# Redesigning a minibinder for a Brevundimonas BLUF domain protein

The target is a BLUF domain-containing protein from Brevundimonas.

Target sequence: MLYRVIYAAEALGATGTSVLSLAQILGVSERNNARDEITSRMLIHAGQVLQAAEGQRGDLDRLQKRLMADPRLGDLRILSDRPIISRSFTETMGLRRLSRGVADAVLAGRPLWELSPSQAEALLDDSSQPLSAVA

Starting binder: NKKIEKAIEKFKEKIEEIEESLEEIQAIEEVEEEDADEYKFMLLKVFPKIVATQEMIKEVGDPKLDGLYKKLKNLFDELKELLEEFEEKMNN

This is the structural model for those sequences.
Amino acid sequence: MLYRVIYAAEALGATGTSVLSLAQILGVSERNNARDEITSRMLIHAGQVLQAAEGQRGDLDRLQKRLMADPRLGDLRILSDRPIISRSFTETMGLRRLSRGVADAVLAGRPLWELSPSQAEALLDDSSQPLSAVA
Amino acid sequence: NKKIEKAIEKFKEKIEEIEESLEEIQAIEEVEEEDADEYKFMLLKVFPKIVATQEMIKEVGDPKLDGLYKKLKNLFDELKELLEEFEEKMNN
């Protein structure tokens, strides 16, 4: 059975938020996801990370262990964990960023981990489109 | 054997994609302050691919891959120079 889990975390400290530090975190994660048949999409905004990962229960549990053990990530939280019928992402690590207009409209200065599960899924499913463009 | 030859071909394809992405970034002549976040994001999309491919090569552990690993190190160093140039410009 496939699941989708949504994680939020902080990239830690002035020493931990460099592009090179994030690249190491993301590169090791991409390698592990490829091995574990995990597809994922990630948003990075203001030193915060929001990631949805799709895969089998055991593989996602291993991913969570890796994320919790990484000293470069802090305040890891699970915003959503639910069964899915099919994958939404094709990439092992699809990196996106939140545009300023969407960030202002959705977050209003709040951190990513304060998003509701439905808001988090919406951002990750369609991060290239404005979320406030509701009919 | 066939497994290692398939792995070499797959890694060469990944390296080609990384090289194409690096060429796209190198073609950018000037970065305006309002585009700085996008430029940084372009760099951040490529660095992890290099790291991930190096990790995959290490896990296979076959000496036939050493040349590809070294090529990835050179690409990493090129990308790091672009990052350092970018950070210098943004600090001035």
């Amino acid at each position: 059975m496939l699941y989708r889990v949504i994680y939020a975390a902080e990239a830690l400290g002035a020493t931990g938020t460099s592009v090179l530090s994030l690249a190491q975190i993301l590169g090791v994660s991409e390698r592990n996801n490829a091995r574990d048949e995990i597809t994922s999409r990630m948003l990075i905004h203001a030193g915060q990370v929001l990631q949805a990962a799709e895969g089998q229960r055991g593989d996602l549990d291993r991913l969570q262990k890796r994320l919790m053990a990484d000293p470069r990530l802090g305040d890891l939280r699970i915003l959503s964990d639910r069964p899915i019928i099919s994958r939404s992402f094709t990439e092992t690590m699809g990196l996106r960023r939140l545009s300023r207009g969407v960030a202002d409209a959705v977050l209003a200065g709040r951190p990513l981990w304060e998003l509701s599960p439905s808001q988090a899924e919406a951002l990750l499913d369609d991060s290239s489109q404005p979320l406030s463009a509701v009919a | 054997n066939k497994k290692i030859e398939k792995a070499i071909e797959k890694f060469k394809e990944k390296i080609e994609e990384i090289e194409e992405s690096l060429e796209e970034i190198q073609a950018i002549e000037e970065v305006e302050e309002e585009d700085a976040d996008e430029y940084k994001f372009m760099l951040l999309k490529v660095f992890p691919k290099i790291v991930a491919t190096q990790e995959m090569i290490k896990e296979v552990g076959d000496p036939k891959l050493d040349g590809l690993y070294k090529k990835l190190k050179n690409l990493f160093d090129e990308l790091k120079e672009l990052l350092e140039e970018f950070e210098e410009k943004m600090n001035n």

All structures and outcomes here come from computer predictions, not measurements, and real binding may differ.

Round 1. The binder receives three replacements: Leu43Phe, Glu59Asp and Leu83His. Leu43 has no steady contact, Glu59 forms a salt bridge with the target's Arg31, and Leu83 rests against its Val19 and Leu20. The trio is predicted to improve binding and becomes the reference, the design that subsequent replacements build on. Phe43 grazes Val19, His83 keeps only Val19, and Asp59 retains the bridge. The binder's Glu55 now also pairs with Arg31, which may help, though no single replacement can take the credit.

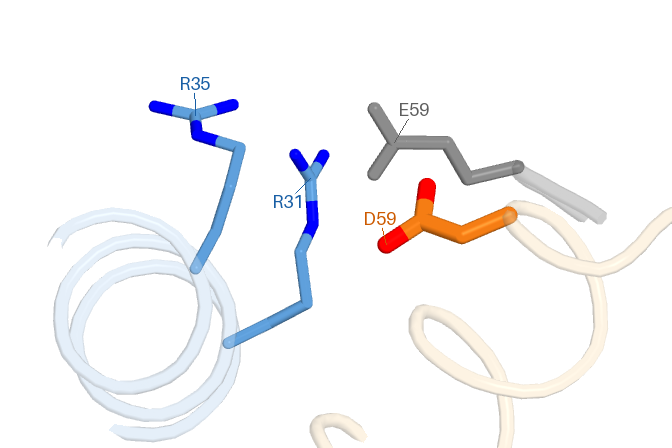
Glu59Asp near the target's Arg31 and Arg35, with the old side chain gray, the new one orange and target residues blue. Here and below, any dashes link polar atoms that lie close in one sampled model; the text follows the consensus of the predictions, so the two can differ.

Round 2. Lys45Gln changes a residue with no steady contact, and Phe76Tyr one that brushes the target's Leu20 and Gln24. At first look, the pair seems to help predicted binding, so both enter the reference. Gln45 lightly touches the target's Leu95, while Tyr76 keeps the same faint contacts. Such small differences don't explain the gain.

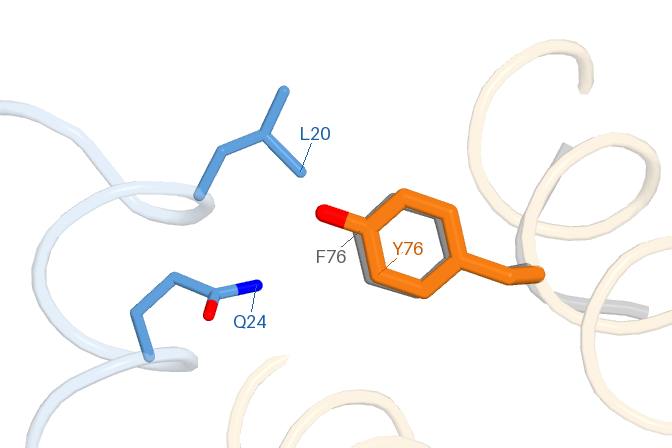
Phe76Tyr beside the target's Leu20 and Gln24.

Round 3. Phe41Val and Pro48Tyr alter the binder's second helix. Phe41 lies across the target's strand residues Leu95, Arg96 and Arg97, and Pro48 meets its helical Ala23 and Leu26. Predicted affinity comes out about level, and the reference stays. The binder shifts: Val41 contacts the target's Ile44, Leu95 and Leu131, while Tyr48 adds Leu95 and a hydrogen bond to the Met93 backbone. Gains at 48 may offset the missing ring at 41.

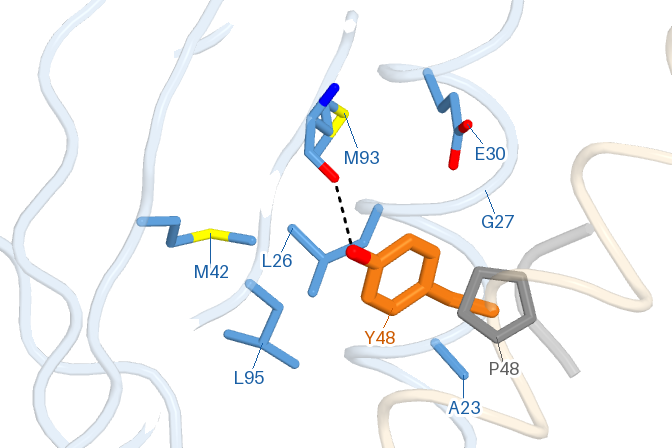
Pro48Tyr among the target's Ala23, Leu26, Met93 and Leu95.

Round 4. Glu55Asp shortens an acidic side chain lying against the target's Arg31. Versus the reference, this variant is predicted to be the weaker binder, and it is dropped. Asp55 still contacts Arg31, but the binder's distant Glu38 loses its salt bridge to the target's Arg97. Glutamate's longer reach and greater helix preference may suit this position better.

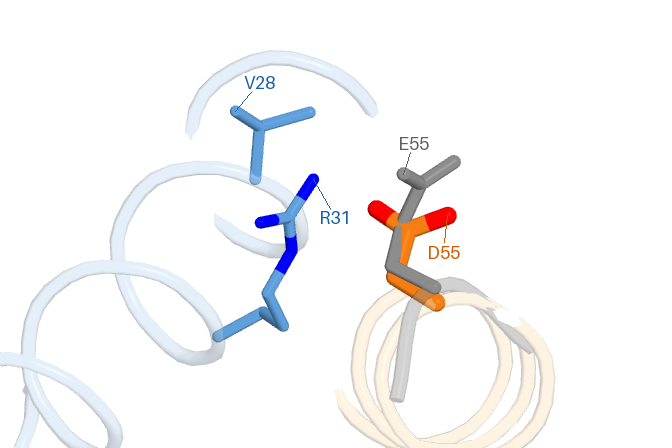
Glu55Asp beside the target's Val28 and Arg31.

Round 5. Glu38Ala, Phe47Tyr and Asp59Ser come together. Glu38 and Asp59 pair with the target's Arg97 and Arg31 respectively, and Phe47 covers its Val19, Leu20 and Ala23. The variant's computed affinity appears lower than the reference's, so it is set aside. Ala38 only skims the target, Ser59 offers Arg31 a hydrogen bond, and Tyr47 keeps the same neighbors. Losing two charge pairs is a plausible cause, as is bringing a hydroxyl to a greasy patch.

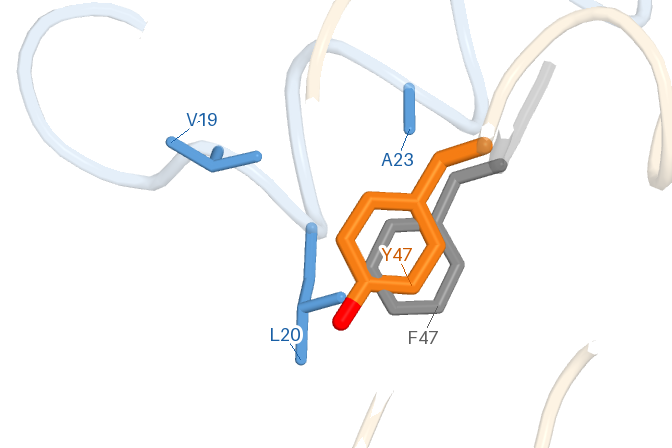
Phe47Tyr against the target's Val19, Leu20 and Ala23.

Round 6. Asp37Glu lengthens a residue with no steady contact, while Phe41Ala removes the ring lying over the target's Leu95, Arg96 and Arg97. The pair is predicted to weaken binding and is not kept. Glu37 just reaches Arg97, Ala41 grazes the target's Leu131, and the binder's Glu38 loses its bridge. A methyl group probably cannot cover the strand as the ring does.

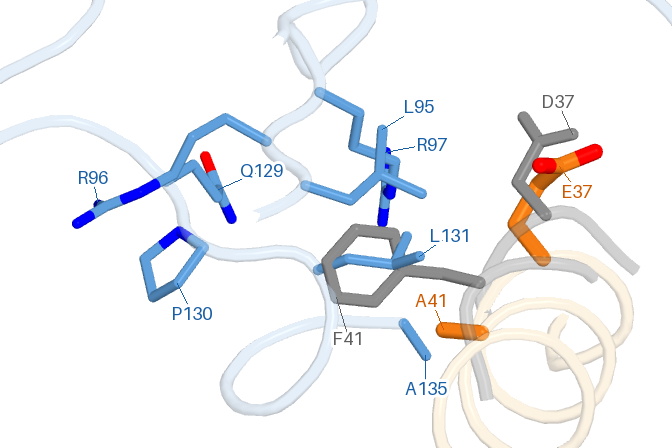
Phe41Ala and Asp37Glu near the target's Leu95, Arg96, Arg97 and Leu131.

Round 7. The replacements are Leu44Val, Asp59Asn and His83Arg. Leu44 nestles against the target's Val19 and Leu22, Asp59 pairs with its Arg31, and His83 touches Val19. On a quick read, the set seems to hurt predicted binding badly, and it is discarded. The prediction cannot place this binder reliably, so its contacts are unknown. A shorter hydrophobic side chain, a lost negative charge or an added positive one could each contribute.

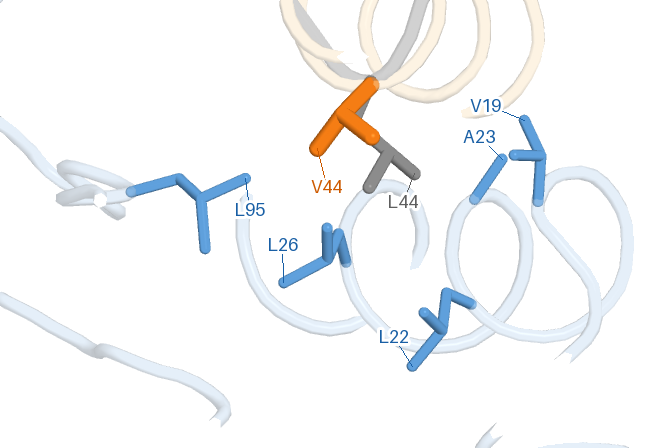
Leu44Val, laid onto the reference pose, near the target's Val19, Leu22 and Leu26.

Round 8. Phe41Asp alone puts an acid in place of the ring on the target's Leu95, Arg96 and Arg97. Predicted affinity goes down, and Phe41 stays. Asp41 contacts the target's Leu131 and forms a salt bridge with Arg97, but the binder's Glu38 loses its own. Trading one bridge for another apparently cannot repay the lost packing on Leu95 and Arg96.

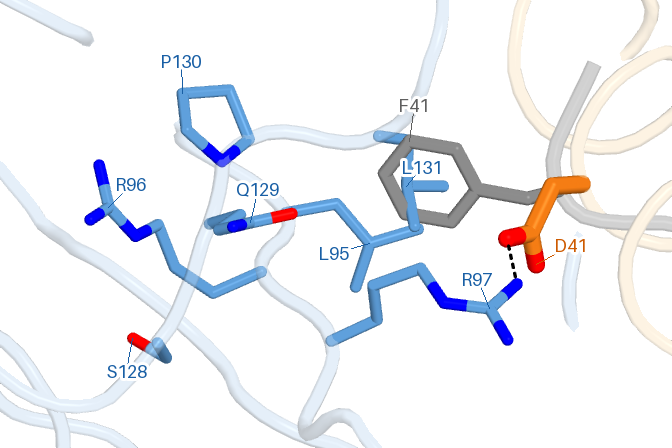
Phe41Asp near the target's Leu95, Arg96, Arg97 and Leu131.

Round 9. Phe47Tyr and Asp59Ser return, this time with Tyr76His. Phe47 covers the target's Val19, Leu20 and Ala23, Asp59 bridges to its Arg31, and Tyr76 brushes its Leu20 and Gln24. Against the reference, this is predicted to be a much weaker binder, and it is dropped. Tyr47 trades Val19 for Gln24, and the binder's Phe43 settles onto the patch. Ser59 hardly reaches Arg31, and His76 has no steady contact. The two replacements shared with round 5 look suspect, but neither is tested alone.

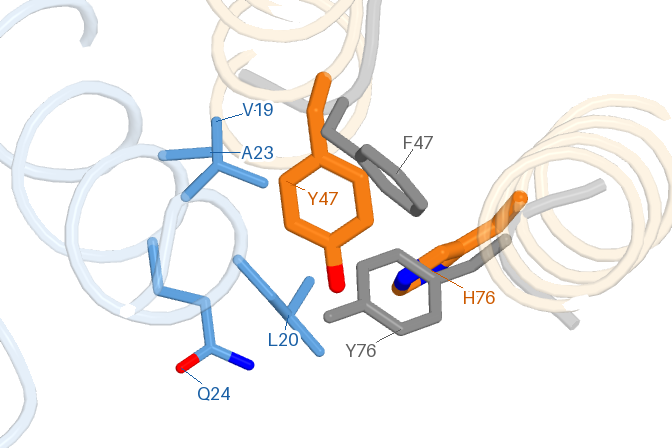
Phe47Tyr and Tyr76His near the target's Val19, Leu20, Ala23 and Gln24.

Round 10. Phe41Glu and Leu44Tyr change the residues resting on the target's Leu95 to Arg97 stretch and on its Val19 and Leu22, respectively. Modelled affinity appears far below the reference's, so neither is kept. Glu41 takes over the Arg97 bridge from the binder's Glu38, while Tyr44 extends to Leu95 and Arg97. The acid probably repeats round 8's problem, and tyrosine may be too bulky or polar for leucine's spot.

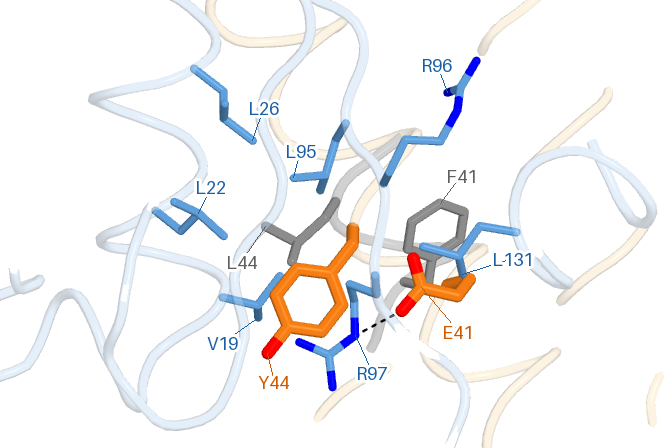
Leu44Tyr and Phe41Glu among the target's Val19, Leu22, Leu95 and Arg97.

Round 11. Met42Phe, Val51Arg and Glu55Pro arrive together. Met42 grazes the target's Leu131, Val51 fits against its Gln24 and Gly27, and Glu55 lies along its Arg31. The set is predicted to weaken binding sharply and is discarded. Phe42 has no steady contact, Arg51 only skims valine's partners, and Pro55 still meets Arg31. Arginine probably fits poorly so close to the target's helix, while proline removes a charge and may distort the binder's helix.

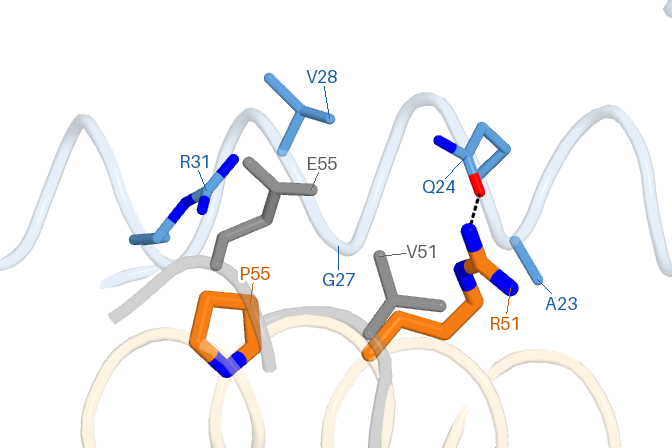
Val51Arg and Glu55Pro facing the target's Gln24, Gly27 and Arg31.

Round 12. Phe41Ile and Phe43Val exchange two rings for branched side chains. Phe41 covers the target's Leu95 to Arg97, whereas Phe43 only brushes its Val19. At a glance, the pair seems to hurt predicted binding severely, and the reference stands. Ile41 leaves the strand and merely grazes the target's Leu131, while Val43 still brushes Val19. Hydrophobicity alone seems insufficient at 41, and two beta-branched residues may also destabilize the helix.

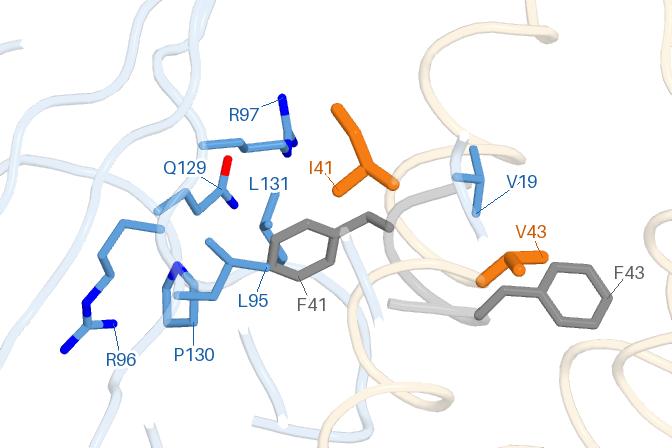
Phe41Ile and Phe43Val near the target's Val19, Leu95, Arg96 and Arg97.

Round 13. Pro48Val changes only the proline that meets the target's Ala23 and Leu26. Predicted affinity goes up, and this becomes the reference. Val48 keeps both contacts and adds the target's Leu95, while the binder's Gln45 settles against Leu95 and Leu131. Valine probably fills this hydrophobic spot better and, like tyrosine in round 3, restores a backbone hydrogen bond donor. The gain comes despite losses elsewhere, including Glu38's bridge to the target's Arg97.

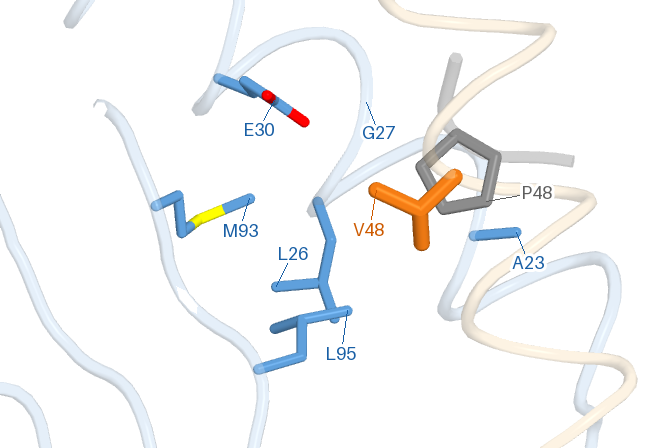
Pro48Val among the target's Ala23, Leu26 and Leu95.

Round 14. The replacements are Glu38Asp, Met56Glu and Lys80Gln. Glu38 now only grazes the target's Arg97, Met56 lies on its Glu30 and Arg31, and Lys80 on its Leu20. Next to the reference, the variant is expected to be the weaker binder, and it is dropped. Asp38 forms a bridge to Arg97 and Gln80 keeps Leu20, but Glu56 barely reaches Arg31. Lost methionine packing, perhaps with repulsion from Glu30, may outweigh the bridge.

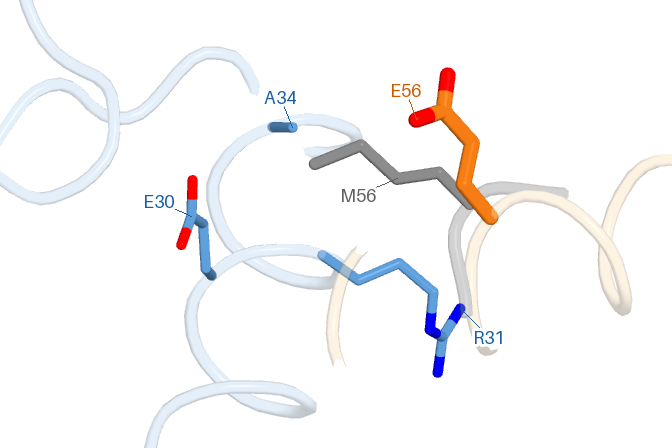
Met56Glu near the target's Glu30, Arg31 and Ala34.

Round 15. Gln45Lys restores the original residue where glutamine contacts the target's Leu95 and Leu131, and His83Tyr enlarges one that skims its Val19. Computed affinity appears about the same as that of the reference, which is retained. Lys45 keeps only Leu95, while Tyr83 sits more firmly on Val19. The two effects may cancel, or both may be small.

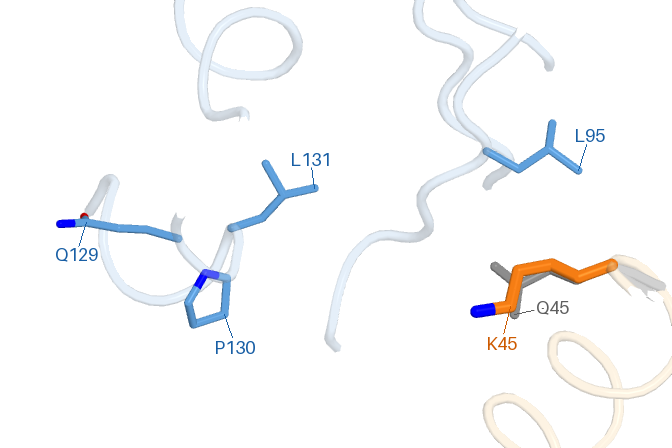
Gln45Lys beside the target's Leu95 and Leu131.

Round 16. Phe41Leu, Gln45Trp and Lys80Glu are combined. Phe41 spans the target's Leu95 to Arg97, Gln45 contacts its Leu95 and Leu131, and Lys80 its Leu20. The combination is predicted to weaken binding and is not kept. Leu41 moves to the target's Ile44 and Leu131, Trp45 keeps glutamine's partners, and Glu80 only grazes Leu20. The binder's Glu38 regains its bridge, but Val48 loses Leu95. Thinner coverage of the strand is a likely cost.

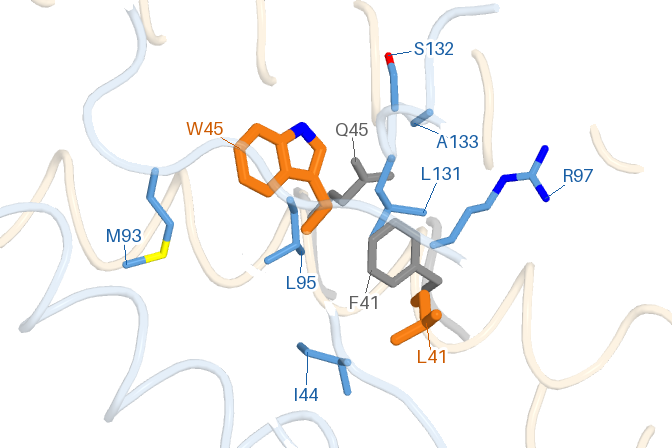
Phe41Leu and Gln45Trp near the target's Ile44, Leu95, Arg97 and Leu131.

The best design overall comes from round 13 and carries Leu43Phe, Lys45Gln, Pro48Val, Glu59Asp, Phe76Tyr and Leu83His. It is predicted to bind far better than the start, with a confidently modelled interface.

Final binder: NKKIEKAIEKFKEKIEEIEESLEEIQAIEEVEEEDADEYKFMFLQVFVKIVATQEMIKDVGDPKLDGLYKKLKNLYDELKELHEEFEEKMNN

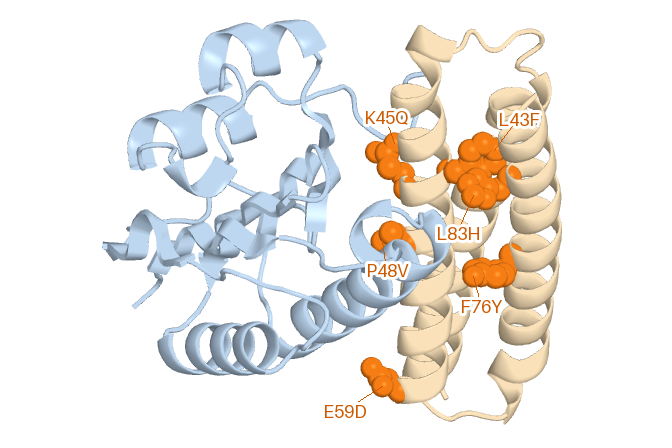
The final complex, with the target pale blue, the binder pale orange and side chains that differ from the start as orange spheres.

The predictions favor a binder whose second helix lays hydrophobic side chains across the target's helix and neighboring strand. Phe41 covers the target's Leu95 to Arg97, Leu44 and Phe47 cover its patch from Val19 to Ala23, and Val48 links its Ala23 and Leu26 to Leu95. Compact Val51 and Ala52 fit against the target's Gly27. Further along, the binder's Glu55 and Asp59 supply negative charge to the target's Arg31, with Met56 packing alongside.

The predictions argue against proline at 48 or 55, shortening Glu55, and trading Phe41 or Met56 for an acid, while a salt bridge to the target's Arg97 appears dispensable. They also lean against resizing Leu44, adding a hydroxyl at 47, placing arginine at 51 or neutralizing Asp59. Only Pro48Val, Glu55Asp and Phe41Asp are tested alone, so the other preferences are less certain.